# Tuning a minibinder against an exonuclease domain

The target was an exonuclease domain-containing protein from Candidatus Absconditabacteria.

Target sequence: MIVVDIEATGLDPQTCSILSIGAISLNKPEKTFYGECKIWDGANYTQEALDINGFSIEEITDNSKQSEIKLMKKFLSWLEQFDEKIIAGQHPHALDVPIMKEACKRGGINYPLTQKTVDLHACFYYYLISNGEDIPIKEDGNSDISLDSIATYFNLGEEPQPHNALTGAKYEAECFSRIFYGKNLLPEFS

Starting binder sequence: DLLPALFSVARKVMKKQGGSLRRLIKRFYIFVYYNKKKKGSDGLSAEQIADTAKMYAAAKAYVDTGDEKYLKEFKKLAKEFDRKYAN

Folding the sequences together gives this model.
Amino acid sequence: MIVVDIEATGLDPQTCSILSIGAISLNKPEKTFYGECKIWDGANYTQEALDINGFSIEEITDNSKQSEIKLMKKFLSWLEQFDEKIIAGQHPHALDVPIMKEACKRGGINYPLTQKTVDLHACFYYYLISNGEDIPIKEDGNSDISLDSIATYFNLGEEPQPHNALTGAKYEAECFSRIFYGKNLLPEFS
Amino acid sequence: DLLPALFSVARKVMKKQGGSLRRLIKRFYIFVYYNKKKKGSDGLSAEQIADTAKMYAAAKAYVDTGDEKYLKEFKKLAKEFDRKYAN
Repeated sequence: MIVVDIEATGLDPQTCSILSIGAISLNKPEKTFYGECKIWDGANYTQEALDINGFSIEEITDNSKQSEIKLMKKFLSWLEQFDEKIIAGQHPHALDVPIMKEACKRGGINYPLTQKTVDLHACFYYYLISNGEDIPIKEDGNSDISLDSIATYFNLGEEPQPHNALTGAKYEAECFSRIFYGKNLLPEFS
Repeated sequence: DLLPALFSVARKVMKKQGGSLRRLIKRFYIFVYYNKKKKGSDGLSAEQIADTAKMYAAAKAYVDTGDEKYLKEFKKLAKEFDRKYAN
């Protein structure tokens, strides 16, 4: 299982650009990936999105950075070392996978994985049910589960610095390990 | 102009903080983005604008003074907005 976190210039897979990819293997947590890229020509971005991601316009348009498709090819090449390449994370089917699929399409390559993913929210929902615990529900009936509530549940503390897609993926991977195995995964969360 | 100002100030605060604050502000951004799309307008209710203004004031007060009481207030208000609307 490969836990992936992506920073992008927006929320529409067809118009946004990938800015960075972070990934960690749950089964082989010493195996990590991190890469950054510049935006593709004509990508949509907003200052608000950049403020959230911590990038500047200068950084995302820096011609010394690799292209989005070169980053995707590096990530897909890195995946080849694993027999199990199932993507996991926060709702990866809803955002990260569509973003990666559109990036591959722009670069003229086939995205080799399917829509079958492992969702952290779904896994924690099941974890609570299996332990006989109540599901936290907001007044409007929507789930009150978030990555922060999961991390609080397991007493993980704050996400370590620096805040990037890899540290994000590691934080999620620690949550998955606690859910699946009841075990600490990474030394920074011991 | 409130939203751009809030995101600019929040970026400064987030540089010095743990990832939980960054995730709260990211969910706030996602909420605002889809709320604009859904309504075809500025998107926020009067209550949401008032709550956003309180978040901005606390974040700006922290950036201007360095006083931790404003950081605690900003985190509290961001969590409340997230629970009420964005999460």

All structures and changes in binding described here were computed, not measured.

## Candidate 1

The binder received glutamate in place of Arg22, a helix 2 residue that formed a salt bridge with target Glu7 and a hydrogen bond to the Ile52 backbone. Carrying this substitution, it was predicted to bind far worse than the starting design, which remained the template, the best design so far. No reliable complex emerged, possibly because glutamate repelled the acidic surface.

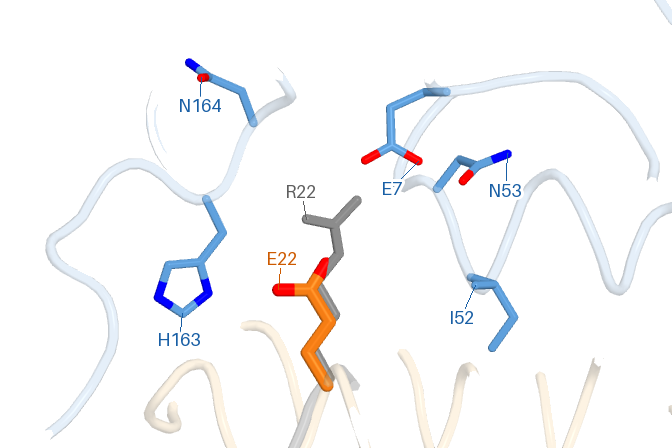
Glutamate (orange) in place of Arg22 (gray), with target Glu7, Ile52 and His163 (blue). Only one of the repeated predictions is pictured each time, with dashes for its possible hydrogen bonds; the text follows the consensus of the predictions, so the two can differ.

## Candidate 2

Histidine went in place of Gly18, a binder loop residue that only grazed target Glu158 and His163. Predicted affinity came out far behind the template's. The binder could not be placed confidently, suggesting that the loop needed glycine's small size or backbone freedom.

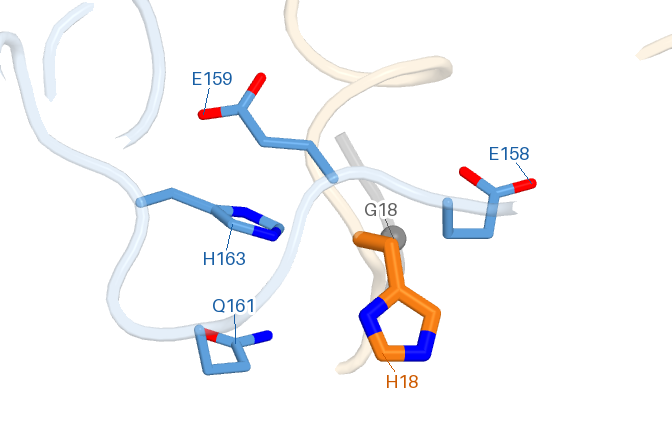
Histidine in place of Gly18, with target Glu158 and His163.

## Candidate 3

Helix 2 took histidine in place of Arg23, which lay against target Leu147, Asp148 and Tyr171 and formed salt bridges with Asp148 and Glu159. The computed verdict was an improved binder, which became the template.

His23 kept that packing, extended it to Glu159 and hydrogen-bonded to the same acids, so a compact polar ring may have fitted better. The backbones of binder Asp82 and Ala86 gained hydrogen bonds to target Lys138, while binder Gly19 and Asn87 lost theirs to His163 and Asp144, respectively.

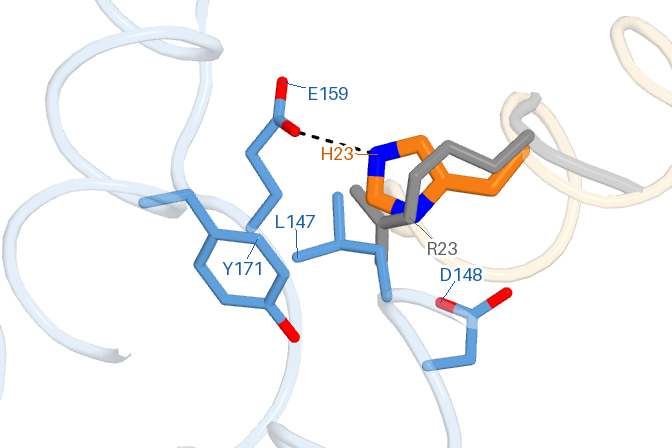
Histidine in place of Arg23, with target Leu147, Asp148, Glu159 and Tyr171.

## Candidate 4

Threonine stood in place of Arg11 in helix 1. The arginine had rested against target Asp51 and Gly54, forming a salt bridge with Asp51 and hydrogen bonds to the Gly54 and Phe55 backbones. With threonine, modelled binding was greatly impaired relative to the template. Thr11 touched target Asp51 and Ile52 but made none of those polar links, probably lacking the reach and charge.

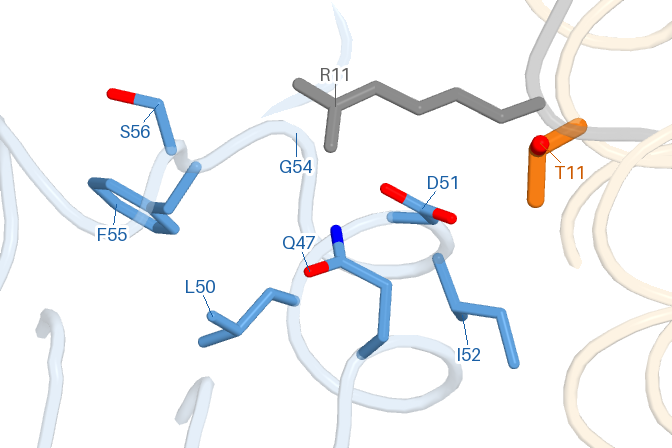
Threonine in place of Arg11, with target Asp51, Ile52, Gly54 and Phe55.

## Candidate 5

This candidate had arginine in place of Gly18, the loop residue that skimmed target Glu158 and His163. Its expected affinity fell far below the template's, with no dependable binding position. Since even a charge suited to the nearby acids failed, loop shape probably mattered more than charge.

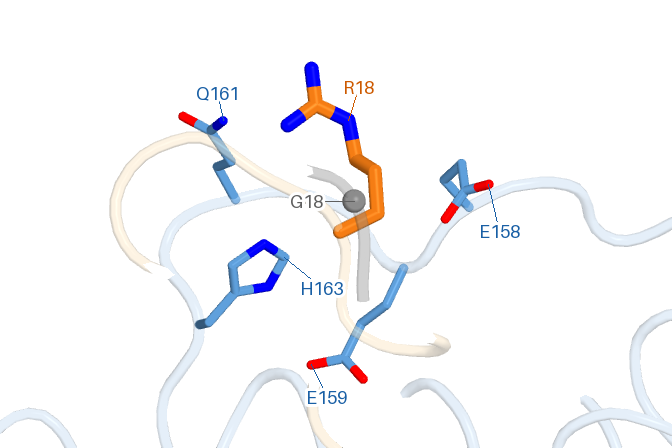
Arginine in place of Gly18, with target Glu158, Glu159 and His163.

## Candidate 6

Serine went in place of Asn87, the binder's C-terminal residue, which now touched target Lys138 and hydrogen-bonded to the Ser143 backbone. The prediction was an equivalent binder, and the template stayed. Ser87 hardly reached either residue, suggesting that these contacts contributed little.

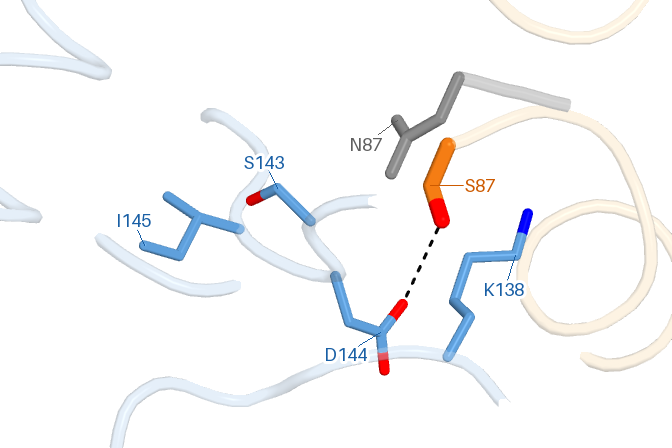
Serine in place of Asn87, with target Lys138 and Ser143.

## Candidate 7

Helix 4 received arginine in place of Lys79, which had no lasting contact with the target. Carrying it, the binder was predicted to improve on the template, and the substitution was kept.

Arg79 lay against target Asp148 in a salt bridge, perhaps because its broad guanidinium group reached the acid more readily. Binder Leu24 also settled against Asp148, binder Lys26 gained a salt bridge with target Asp5, and binder Arg27 met target Ser146.

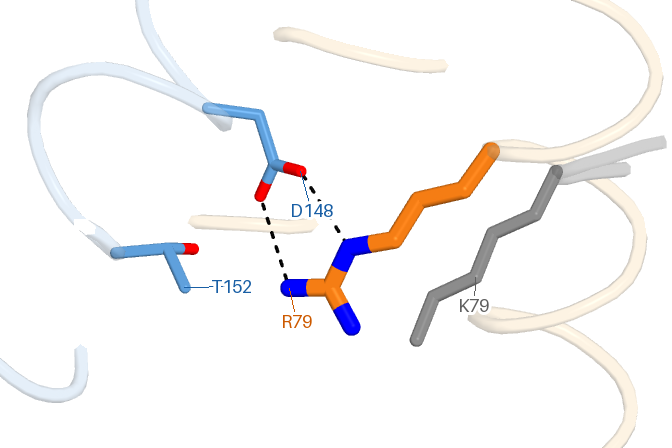
Arginine in place of Lys79, with target Asp148 and Thr152.

## Candidate 8

Lysine was put in place of Tyr33, which leaned on target Leu11 from helix 2. Set against the template, computed affinity came out far behind. No convincing complex formed; a flexible, charged chain was presumably poor cover for the leucine.

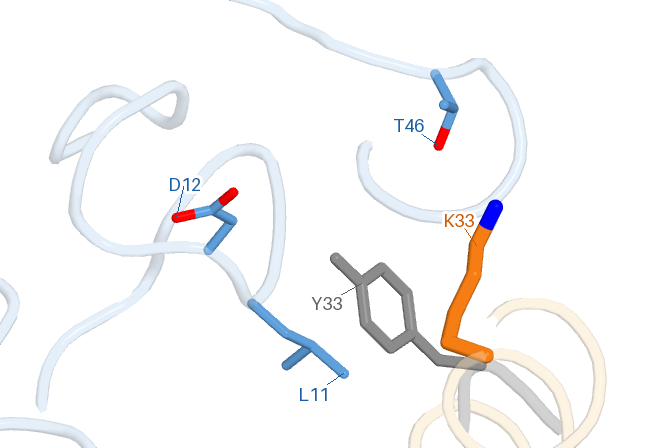
Lysine in place of Tyr33, with target Leu11 and Asp12.

## Candidate 9

This candidate combined valine in place of Gly19 with histidine in place of Arg79. In the template, the loop glycine's backbone hydrogen-bonded to target Glu158 and His163, and the arginine paired with Asp148. The modelled verdict was a much weaker binder.

Val19 instead touched target Glu159 and Tyr171, while His79 made no stable contact. Binder Arg22 and His23 lost their polar links to Glu159, and binder Leu24 left Asp148. A distorted loop, the missing Arg79 salt bridge or both could have been responsible.

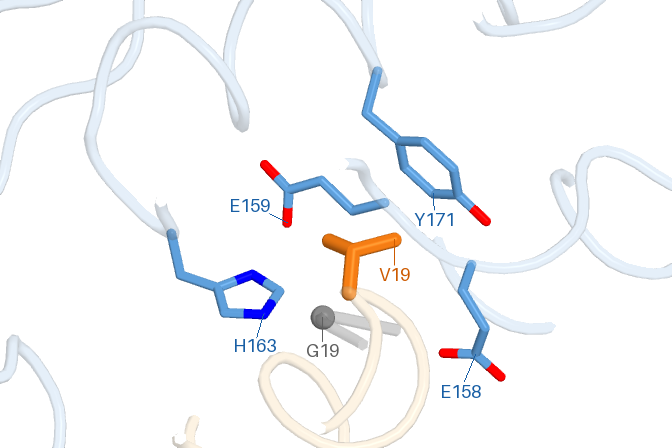
Valine in place of Gly19, with target Glu158, Glu159, His163 and Tyr171.

## Candidate 10

Phenylalanine went in place of Arg11, the binder's link to target Asp51, Gly54 and Phe55. With this ring, predicted binding was severely impaired compared with the template, and placement became uncertain. Together with threonine's result, this suggested a need for arginine's charge and hydrogen bonds, which bulk could not supply.

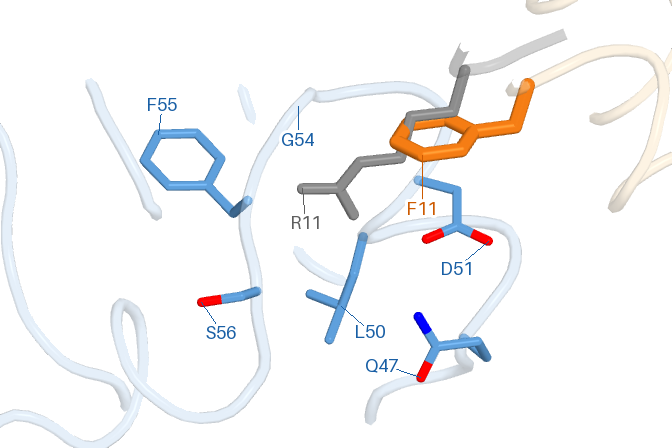
Phenylalanine in place of Arg11, with target Asp51, Gly54 and Phe55.

## Candidate 11

Arginine returned in place of His23, which now sat against target Leu147 and Tyr171 and hydrogen-bonded to Glu159. Predicted affinity came out behind the template's.

Salt bridges to target Asp148 and Glu159 reappeared, binder Arg27 also paired with Asp148, and binder Asn87 regained target Asp144. However, binder Leu24 lost Asp148 and binder Lys26 lost Asp5. Histidine may have accommodated its neighbours better.

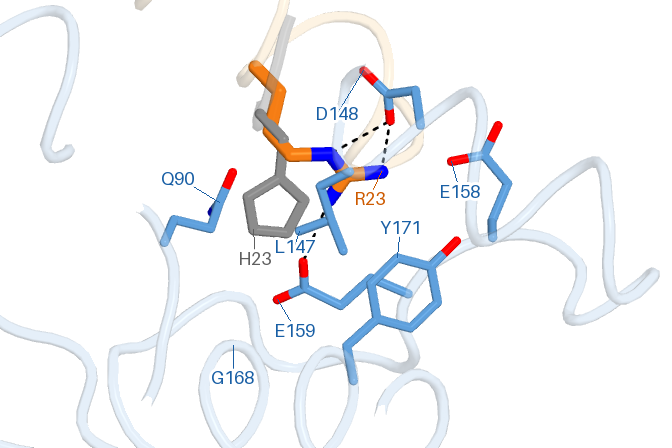
Arginine in place of His23, with target Leu147, Asp148, Glu159 and Tyr171.

## Candidate 12

Isoleucine in place of Tyr29 came with lysine in place of Arg83. The helix 2 tyrosine nestled among target Leu11, Glu48, Ala49 and Ile52, while the helix 4 arginine only brushed Lys138 and Asp144. The computed verdict was a far poorer binder than the template, without a trustworthy placement. Losing the ring's broad contact seemed the likelier cause, though neither substitution was tested alone.

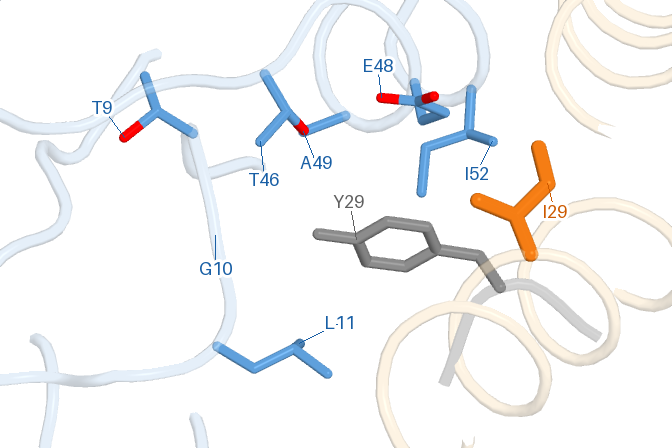
Isoleucine in place of Tyr29, overlaid on the template's pose, with target Leu11, Glu48, Ala49 and Ile52.

## Candidate 13

The binder's loop took arginine in place of Gly19, whose backbone bonded to target Glu158 and His163. Carrying it, the binder was expected to bind far less well than the template.

Arg19 formed salt bridges with target Asp5 and Glu7 and contacted Glu159, Gly168 and Tyr171. Yet binder Arg22 lost Glu159 and His163, and binder His23 lost its hydrogen bond to Glu159. As in the valine candidate, a side chain here apparently disrupted neighbouring contacts.

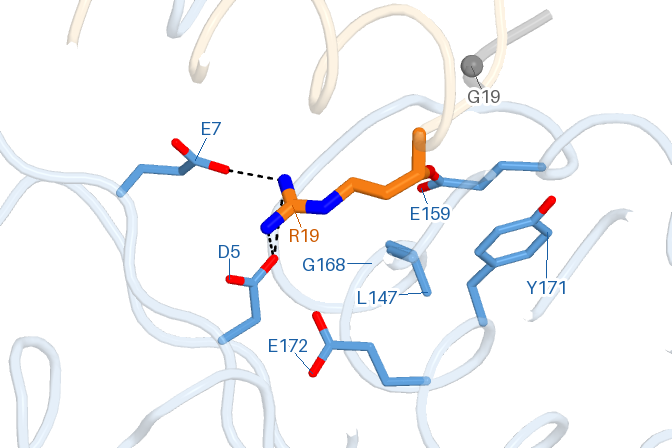
Arginine in place of Gly19, with target Asp5, Glu7, Glu159 and Tyr171.

## Candidate 14

Valine in place of Ile30 accompanied histidine in place of Arg83. The helix 2 isoleucine touched target Leu11, and the arginine scarcely reached Lys138 and Asp144. Modelled affinity came out ahead, and both substitutions entered the template.

Val30 still touched Leu11, while His83 lay against Asp144 and hydrogen-bonded to it. Binder Gly19 lost its bond to target Glu158. The histidine's contact offered a plausible explanation, but neither substitution could be credited separately.

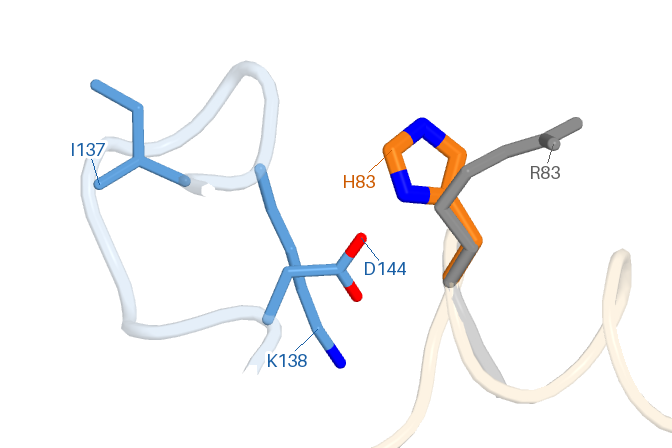
Histidine in place of Arg83, with target Lys138 and Asp144.

## Candidate 15

Lysines went in place of Gln17 and Ser20. The loop glutamine lightly touched target Glu158 and His163, and the helix 2 serine sat against Asp148, hydrogen-bonding to it. The prediction was a binder far inferior to the template, with no settled placement. Long side chains may have crowded the turn into helix 2, though their separate effects were unknown.

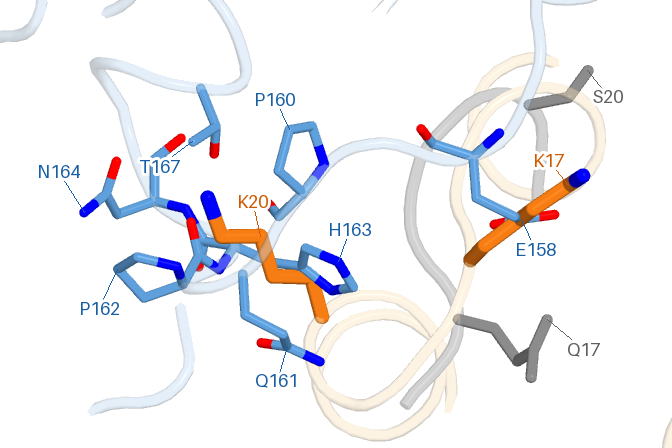
Lysines in place of Gln17 and Ser20, overlaid on the template's pose, with target Glu158 and His163.

## Candidate 16

Tyrosine in place of Lys16 was paired with leucine in place of Arg22. The helix 1 lysine grazed target Gln161 and His163; the arginine now paired with Glu159, touched His163 and bonded to the Asn164 backbone. With both substitutions, computed binding was greatly impaired relative to the template, and no reliable complex emerged. Candidate 1 pointed to the loss of arginine, although tyrosine may have contributed.

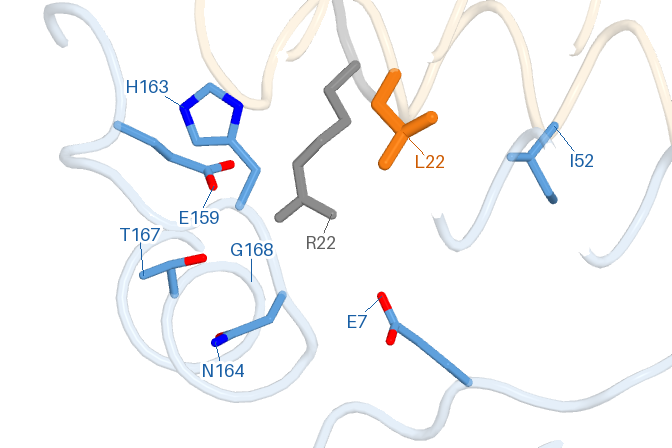
Leucine in place of Arg22, overlaid on the template's pose, with target Glu159, His163 and Asn164.

## Candidate 17

Helix 2 received lysine in place of Arg27 and glutamine in place of Tyr29. The arginine touched target Ser146 near the similarly charged Lys138, and the tyrosine covered Leu11, Glu48, Ala49 and Ile52. Expected affinity trailed the template's by far, with no clear binding position. As in candidate 12, the missing ring was a likely but unisolated cause.

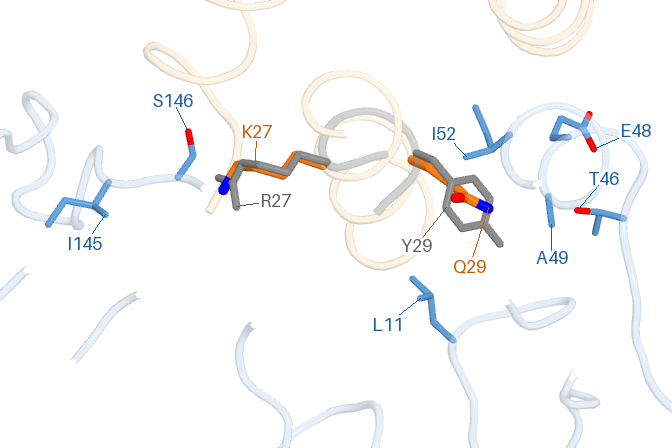
Lysine in place of Arg27 and glutamine in place of Tyr29, with target Leu11, Ile52 and Ser146.

## Candidate 18

Lysines stood in place of Phe7 and Arg27. The helix 1 phenylalanine rested on target Glu48 and Ile52, and the arginine on Ser146. The modelled verdict was a much weaker binder than the template, which left its placement unresolved. Lost hydrophobic packing could explain this, but so could Lys27, shared with candidate 17.

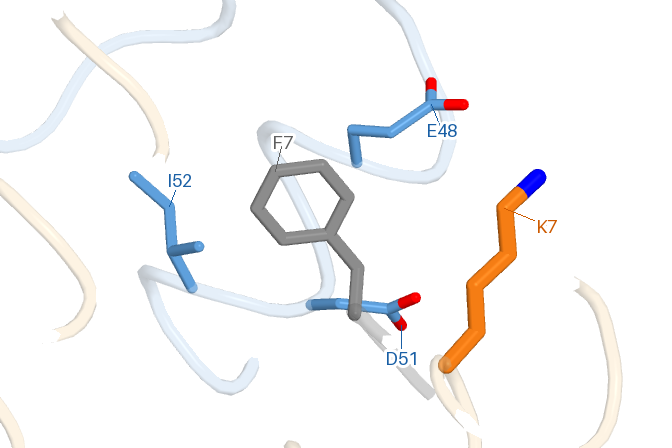
Lysine in place of Phe7, overlaid on the template's pose, with target Glu48 and Ile52.

## The resulting design

Candidate 14 was the best overall, predicted to bind far better than the start. It carried histidine in place of Arg23, valine in place of Ile30, arginine in place of Lys79 and histidine in place of Arg83.

Final binder sequence: DLLPALFSVARKVMKKQGGSLRHLIKRFYVFVYYNKKKKGSDGLSAEQIADTAKMYAAAKAYVDTGDEKYLKEFKKLAREFDHKYAN

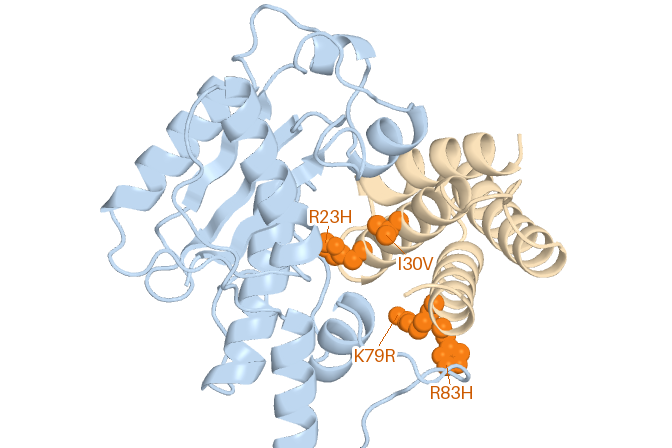
The final complex, with the target pale blue, the binder pale orange and the substituted side chains as orange spheres.

## What the target wanted from a binder

The predictions favored aromatic and nonpolar cover over target Leu11 and Ile52, supplied by binder Phe7, Met14, Tyr29, Val30, Tyr33 and Tyr34. They also favored well-placed positive charges: binder Arg11 at target Asp51, Arg22 at Glu159 and Arg79 at Asp148, with the untested Lys26 at Asp5 and Glu7. Histidine suited binder position 23 better than arginine, whereas His83 was supported only together with Val30.

The predictions argued against replacing binder Arg11 or Arg22, removing interface aromatics, or adding side chains at Gly18 and Gly19. Even beside this acidic surface, they favored glycine over added positive charge at those loop positions.